The target is the phosphoserine phosphatase RsbU N-terminal domain-containing protein from Actinomycetes.

Target sequence: MTAHADLLRDYRSAFLRHLSRHEESSLTAGYQLGRGALAAGQSLLEVVRVHHEVLVEVLVDGPADEVPEVARAASDFLTEVLASYDMARRG

Starting nanobody, numbered sequentially along the chain: QVQLQESGGGLVQAGGSLRLSCAASGNLSSFLLVGWYRQAPGKEREFVAGIYGSLPNYADSVKGRFTISRDNAKNTVYLQMNSLKPEDTAVYYCAAFSGSTRQYYWGQGTQVTVSS

The predicted pose of the binder on its target:
Amino acid sequence: MTAHADLLRDYRSAFLRHLSRHEESSLTAGYQLGRGALAAGQSLLEVVRVHHEVLVEVLVDGPADEVPEVARAASDFLTEVLASYDMARRG
Amino acid sequence: QVQLQESGGGLVQAGGSLRLSCAASGNLSSFLLVGWYRQAPGKEREFVAGIYGSLPNYADSVKGRFTISRDNAKNTVYLQMNSLKPEDTAVYYCAAFSGSTRQYYWGQGTQVTVSS
Repeated sequence: MTAHADLLRDYRSAFLRHLSRHEESSLTAGYQLGRGALAAGQSLLEVVRVHHEVLVEVLVDGPADEVPEVARAASDFLTEVLASYDMARRG
Repeated sequence: QVQLQESGGGLVQAGGSLRLSCAASGNLSSFLLVGWYRQAPGKEREFVAGIYGSLPNYADSVKGRFTISRDNAKNTVYLQMNSLKPEDTAVYYCAAFSGSTRQYYWGQGTQVTVSS
């Protein structure tokens, strides 16, 4: 549906921008994406499913010797995206 | 350990097109990302377009107007800029990023000026 396609598009863009920025210390795009997705009522499971879809796309098309760096970056990025969901579920 | 050289910048009227090229001294396909940033006077350098493997990504302000592509045989990355607007005026920089060395490599920049 349109909501899934919009999330996928936005997630892909933010994740690829994260990979192209400097160090992992600046993860603002992931956090903002997660806040927006939560505010829009998108489920945590749909966000995680989108994450995995994008990760697969990146790993298939990227240089093989960059796989460890992509995996580390993906872990950091997903953690930031889910921060708002984690806070909300504690309530 | 890679040198990047941009070309194709210039002056163009609004609505026009330009094609930027970036030739590299090293194998571009070994980089995690190759792409383009731009910096207008008095503004911060901003992302324009990048390729991760074969996956293109674009800033919202250029989607539908700009197309990034790569020619591995020529070790060159291109930015096709269509429907240019005065706000596209900036110095455009080619960039390559290596995750394994955690280094960005930058070209010297090429000026693009879009007259109204």

All structures and binding effects described here are computed predictions, and none has been measured.

## Step 1: L55 and G99

The binder receives L55→N and G99→H. In CDR2, L55 packs against target L16, E57 and V58, while in CDR3 the backbone of G99 hydrogen-bonds to target E66. As long as these replacements are included, the binder is predicted to fall far short of the starting design. No reliable pose emerges. Polar asparagine may suit the nonpolar L16 and V58 poorly, though histidine could also contribute.

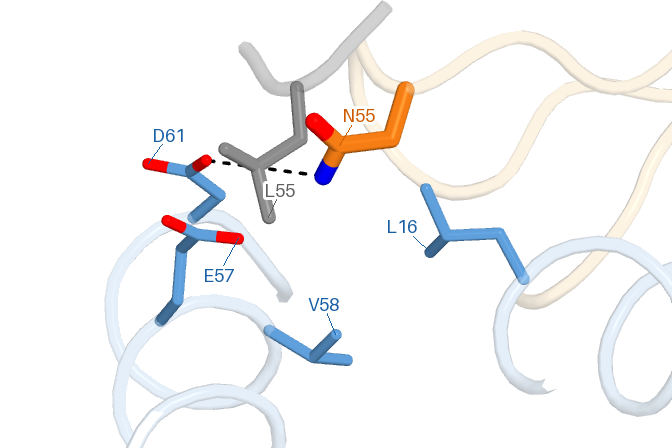
L55→N beside target L16, E57, V58 and D61, with the old side chain gray, the new one orange and target residues blue. In every panel, a dashed line is a polar contact in that particular model; the description keeps to bonds found in a majority of the models.

## Step 2: L33, S54, G99 and Y104

The starting design takes L33→I, S54→D, G99→Q and Y104→R. L33 grazes target S20, and S54 and G99 hydrogen-bond to target D61 and E66, respectively. Y104 bonds to the target's S20 backbone and rests against S20 and H22. In prediction, the combination appears highly detrimental to binding, and its placement is uncertain. Aspartate beside D61 would pair like charges, one plausible cause among several.

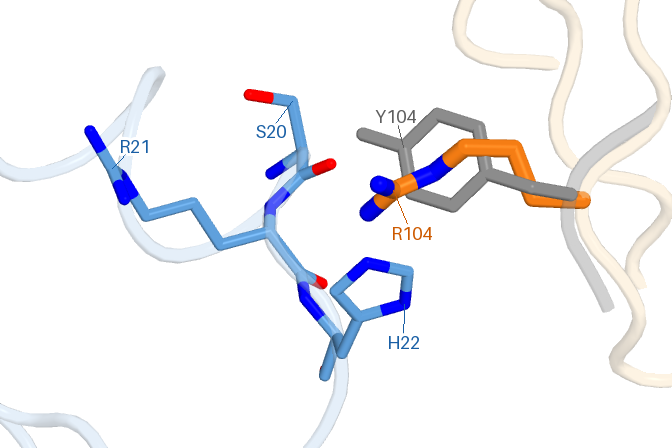
Y104→R, laid onto the earlier design's pose, with target S20, R21 and H22.

## Step 3: Y52 and R102

The binder is altered by Y52→I and R102→M. The CDR2 ring of Y52 lies against target L16 and L19, and R102 in CDR3 sits near the like charge of target R72. The predicted grip loosens, and no dependable pose remains. Removing a repulsion ought to help, so the likelier cost is the loss of tyrosine's broad face against the leucines.

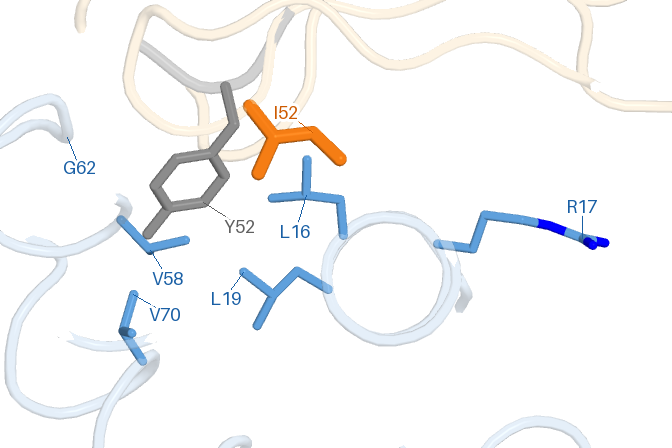
Y52→I, laid onto the earlier design's pose, with target residues including L16 and L19.

## Step 4: Y52 and G99

Y52→H changes the ring that covers target L16 and L19, and G99→L adds a side chain where the binder's backbone meets target E66. The variant behaves in the model as a severely compromised binder, without a trustworthy pose. Histidine is smaller and more polar than tyrosine and may cover the leucines less well, but this step cannot separate the two replacements.

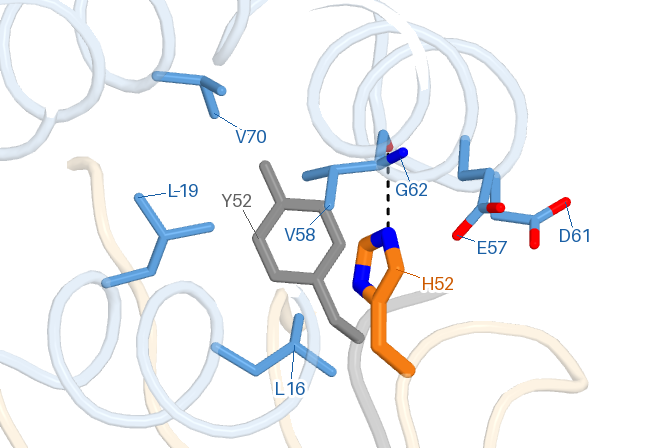
Y52→H with target residues including L16, L19 and V58.

## Step 5: S29 and S98

S29→T lies in CDR1, where serine brushes target P63, and S98→R lies in CDR3, where serine brushes target E66. In silico, the pair should raise affinity, and this variant becomes the best design so far. Both new residues still make only glancing contact, so the contacts do not explain the gain. Attraction between arginine and the acidic target residues D65 and E66 is a possibility.

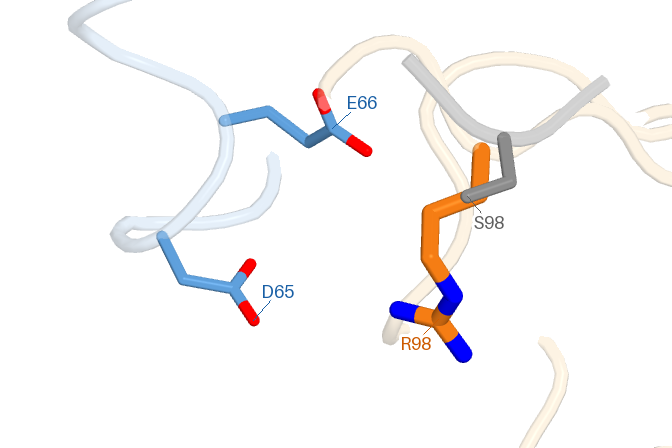
S98→R with target D65 and E66.

## Step 6: F31 and F97

Two binder phenylalanines change, through F31→Y and F97→T. F31 skims target P63, whereas F97 in CDR3 packs against target S20 and R21. When the pair is modelled, the complex is destabilized relative to the best design so far.

Y31 skims P63 as before, but T97 has no lasting contact, and binder L55 leaves target L16. Binder R98 gains salt bridges to target D65 and E66, yet these apparently cannot make up for the lost packing.

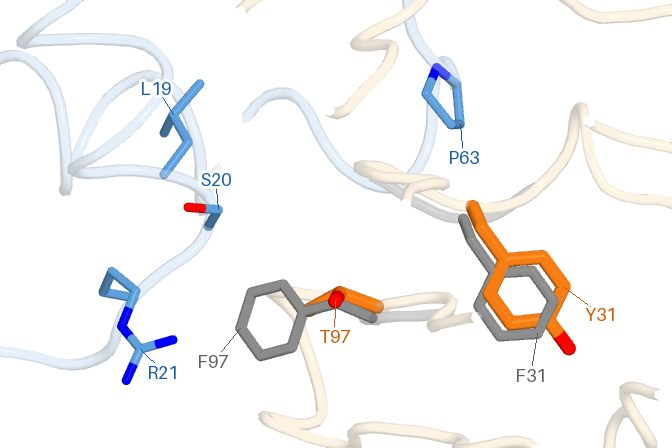
F97→T and F31→Y with target L19, S20, R21 and P63.

## Step 7: T29 and Y104

T29→S restores the binder's original serine at a light contact with target P63. Y104→H replaces the ring that lies against target S20 and H22 and bonds to the S20 backbone. With both included, the binder is expected to underperform the best design so far.

S29 keeps the light contact, but H104 only grazes target R21, and binder F97 comes away from S20. Histidine probably lacks the reach of tyrosine's hydroxyl.

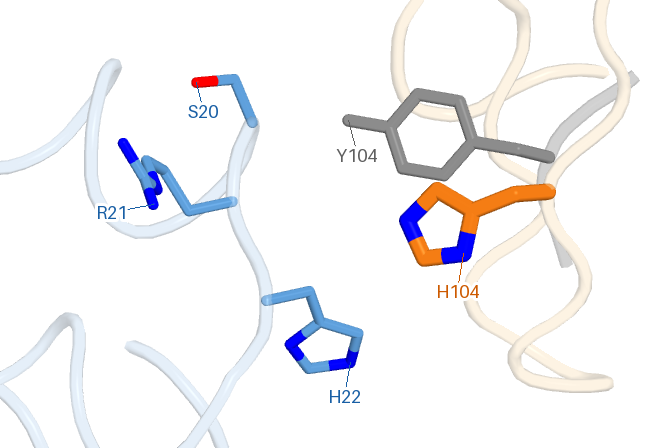
Y104→H with target S20, R21 and H22.

## Step 8: L32, Y52, F97 and Y104

The binder's replacements are L32→I, Y52→W, F97→Y and Y104→L. At this stage L32 contacts target L19 and E66, and Y52 lies against target L16 and S20 while bonding to the L16 backbone. F97 covers target S20 and R21, and Y104 holds target S20 and H22.

The set appears strongly detrimental to predicted binding and yields no credible pose. Every new side chain remains largely hydrophobic, which suggests that shape and the two tyrosine hydroxyls also matter.

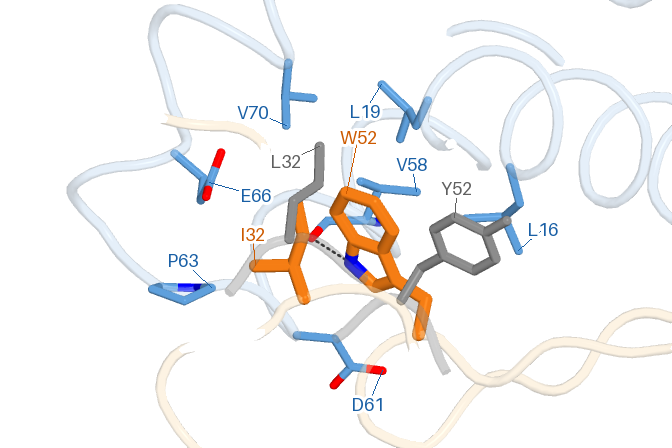
Y52→W and L32→I with target residues including L16, L19 and E66.

## Step 9: L55 and G99

L55→F enlarges the binder residue touching target L16, E57 and V58, and G99→N places an amide beside the backbone bond to target E66. The computed grip is much looser than that of the best design so far, and the pose is unresolved. A rigid ring may not fit where leucine does, or asparagine may be unsuitable at position 99.

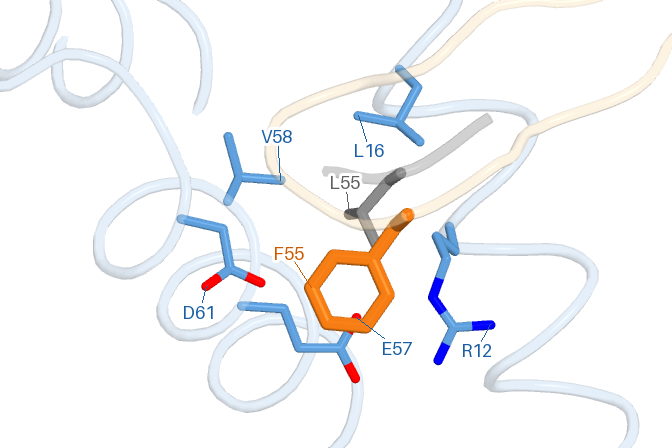
L55→F with target R12, L16, E57, V58 and D61.

## Step 10: S30 and G99

The binder takes S30→N and G99→L. S30 lightly touches target P63, D65 and E66, and G99 offers E66 its backbone hydrogen bond. The variant behaves as a greatly improved binder in the prediction and becomes the best design so far.

N30 only brushes P63. L99 keeps the backbone bond and adds packing against target E69 and V70, plausibly covering helix surface that glycine leaves bare. Binder Y52 gains a hydrogen bond to target S20, and binder R98 packs against E66 and forms a salt bridge with D65. In exchange, binder L32, L55 and Y104 lose their packing with target E66, V58 and H22, respectively.

Leucine looks the likelier contributor, although it is not tested alone. Its presence in step 4 now points suspicion there toward Y52→H.

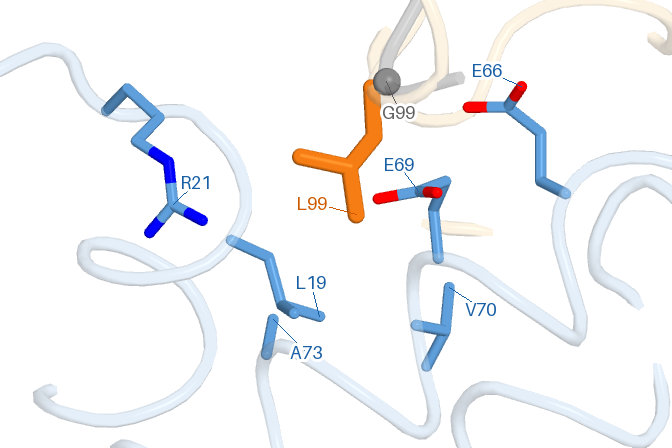
G99→L with target residues including E66, E69, V70 and A73.

## Step 11: T29, N57, R98 and Y104

This step combines T29→S, N57→D, R98→N and Y104→H in the binder. T29 grazes target P63, N57 in CDR2 rests on target L16, R98 pairs with target D65 and E66, and Y104 bonds to the target's S20 backbone. In silico, the combination should sharply lower affinity.

D57 gains a hydrogen bond to target S13, and some new packing appears elsewhere. However, N98 forms no salt bridges, H104 scarcely reaches S20, and binder Y52 and L32 lose their holds on target S20 and V70, respectively. These losses probably outweigh the additions.

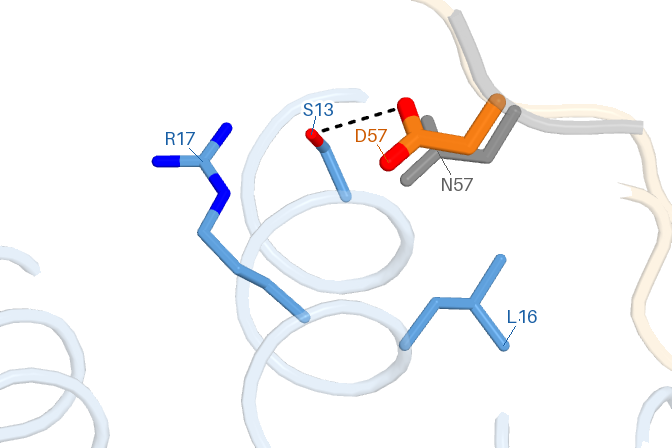
N57→D with target S13, L16 and R17.

## Step 12: F97 and R98

F97→Y adds a hydroxyl to the binder ring resting on target S20, and R98→G removes the side chain paired with target D65 and E66. When these are modelled, the complex is greatly destabilized and has no well-defined pose. Glycine gives up the charge pairing and may make CDR3 more flexible, though the added hydroxyl could also interfere.

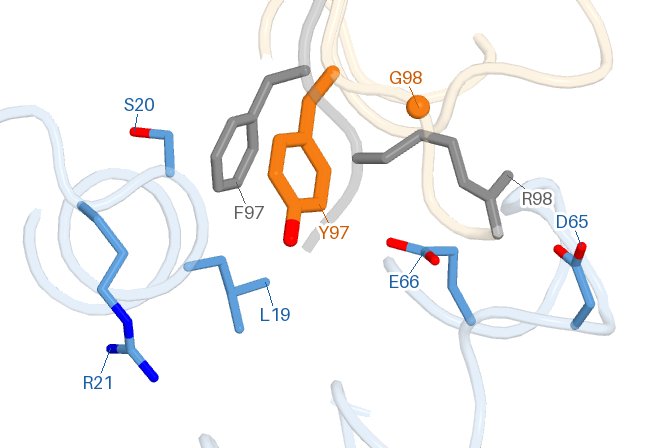
F97→Y and R98→G, laid onto the earlier design's pose, with target residues including S20, D65 and E66.

## Step 13: N30 and Y52

N30→D and Y52→R introduce charges into the binder. N30 just reaches target P63, while Y52 packs against target L16 and S20 and hydrogen-bonds to both. With these replacements, the binder is predicted to trail the best design so far by a wide margin, and its position is unsettled. Arginine is unlikely to reproduce tyrosine's flat ring and well-placed hydroxyl, and D30 may be repelled by target D65 and E66.

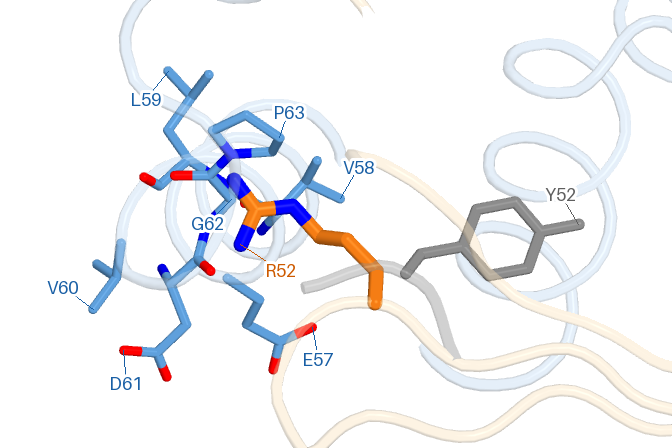
Y52→R, laid onto the earlier design's pose, with target residues including E57, V58 and D61.

## Step 14: L32 and S54

L32→Y enlarges the CDR1 residue lying against target L19 and V70. S54→E replaces the binder serine that hydrogen-bonds to target D61. The pair appears very damaging to computed binding, and no convincing pose is found. As in step 2, an acid at position 54 would face another acid, and tyrosine may also crowd the leucine's site.

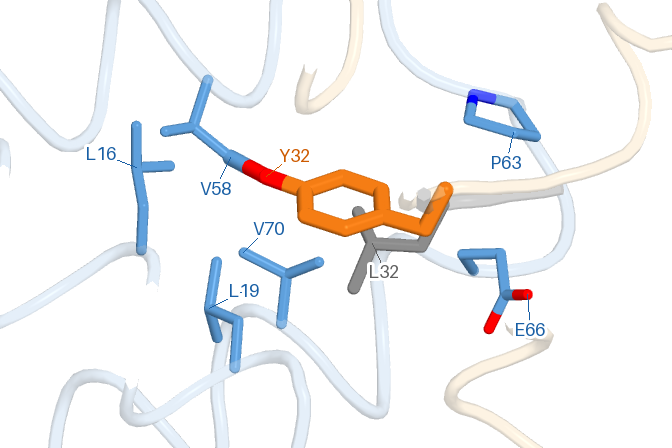
L32→Y with target residues including L19, E66 and V70.

## Step 15: F31, L33, P56 and N57

The binder is altered by F31→Y, L33→M, P56→T and N57→L. F31 and L33 brush target P63 and S20, respectively, P56 has no persistent contact, and N57 rests on target L16. The predicted grip tightens, making this the best design so far.

Y31 and M33 keep the same faint contacts, T56 grazes L16, and binder L32 loses target V70. L57 now spreads across target S13, L16 and R17. A nonpolar side chain can cover both L16 and the aliphatic stem of R17, which may explain the gain, although no variant isolates it.

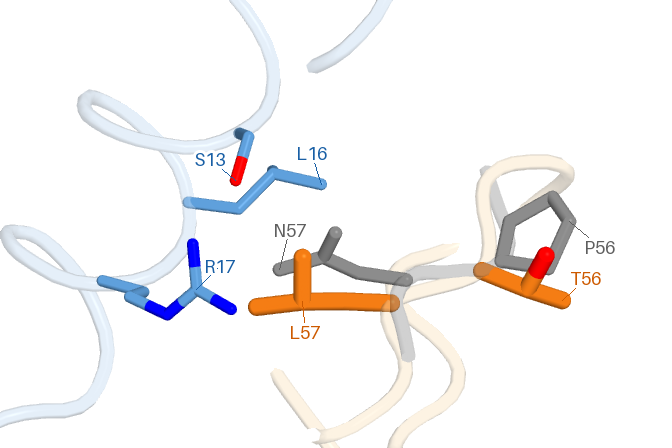
N57→L and P56→T with target S13, L16 and R17.

## Step 16: L32 and G53

L32→T shortens the binder side chain against target L19, and G53→L adds one in CDR2, where glycine skims target D61. The variant is predicted to behave as a much weaker binder than the best design so far.

T32 trades its L19 packing for a hydrogen bond to target E66, and L53 packs against target V58, D61 and G62. Meanwhile, binder S54 and R98 lose their packing with D61 and E66, respectively. The new contacts seem to displace more useful ones.

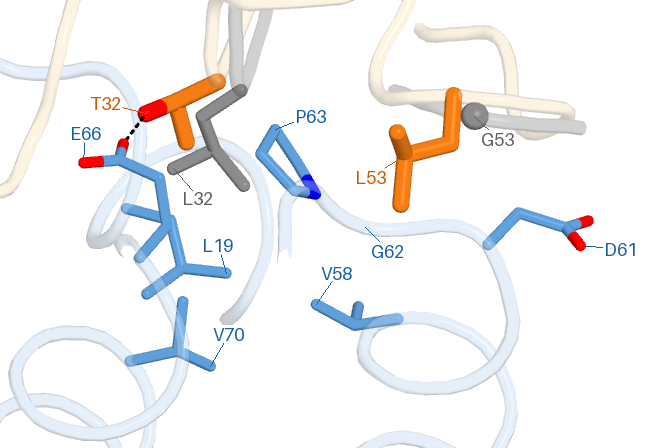
L32→T and G53→L with target residues including L19, V58, D61 and E66.

## Step 17: G53 and Y58

The binder takes G53→H and Y58→D. G53 lies lightly against target D61, and the backbone of Y58 hydrogen-bonds to target R17. In silico, the pair should lower affinity relative to the best design so far.

H53 bonds to the D61 backbone and packs along target D61, G62 and P63, but binder S54 again loses its packing with D61. D58 hardly reaches R17, despite the opposite charge. A bulky residue at position 53 may dislodge its neighbour, and the lost backbone bond probably adds to the cost.

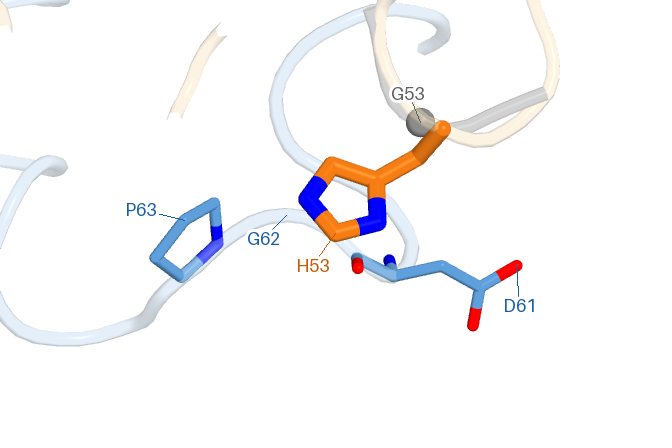
G53→H with target D61, G62 and P63.

## The resulting design

The best design overall comes from step 15 and carries S29→T, S30→N, F31→Y, L33→M, P56→T, N57→L, S98→R and G99→L. It is predicted to bind far better than the starting nanobody, with a confidently modelled interface.

Final sequence: QVQLQESGGGLVQAGGSLRLSCAASGNLTNYLMVGWYRQAPGKEREFVAGIYGSLTLYADSVKGRFTISRDNAKNTVYLQMNSLKPEDTAVYYCAAFRLSTRQYYWGQGTQVTVSS

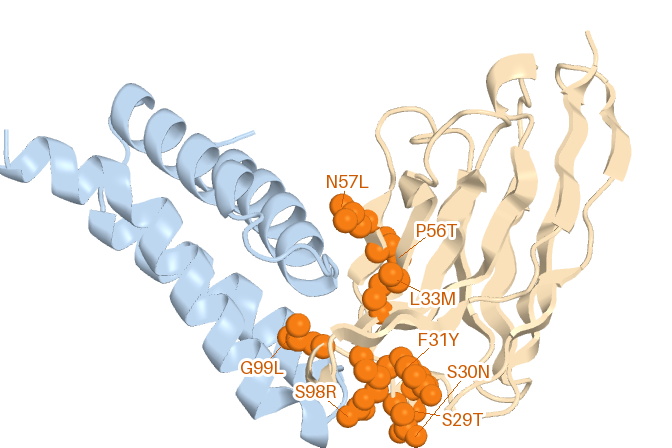
The whole final complex, with the target pale blue, the binder pale orange and side chains that differ from the start shown as orange spheres.

## What the target wants from a binder

Along the target helix from R12 to S20, the predictions favor nonpolar coverage with well-placed hydrogen bonds. Binder L32 covers target L19, L55 covers target R12, L16 and E57, and L57 covers target S13, L16 and R17. Tyrosine suits binder position 52, where it packs against and bonds to both L16 and S20. Binder F97 rests on S20, Y104 bonds to the S20 backbone, and the backbone of Y58 holds R17.

On the target's acidic side, the predictions favor a small, neutral hydrogen-bonding residue such as binder S54 against D61, and a positive one such as binder R98 against D65 and E66. The backbones of binder L99 and S100 bond to E66, as does the S100 side chain, while the leucine covers target E69 and V70.

The predictions argue against an acid at binder position 54, bulk at 53, loss of the arginine at 98, and replacement of L32, Y52, L55, F97 or Y104. Because every step changes several residues, these preferences remain inferences. Across the series, added contacts tend to accompany better predicted binding when the main existing ones are preserved.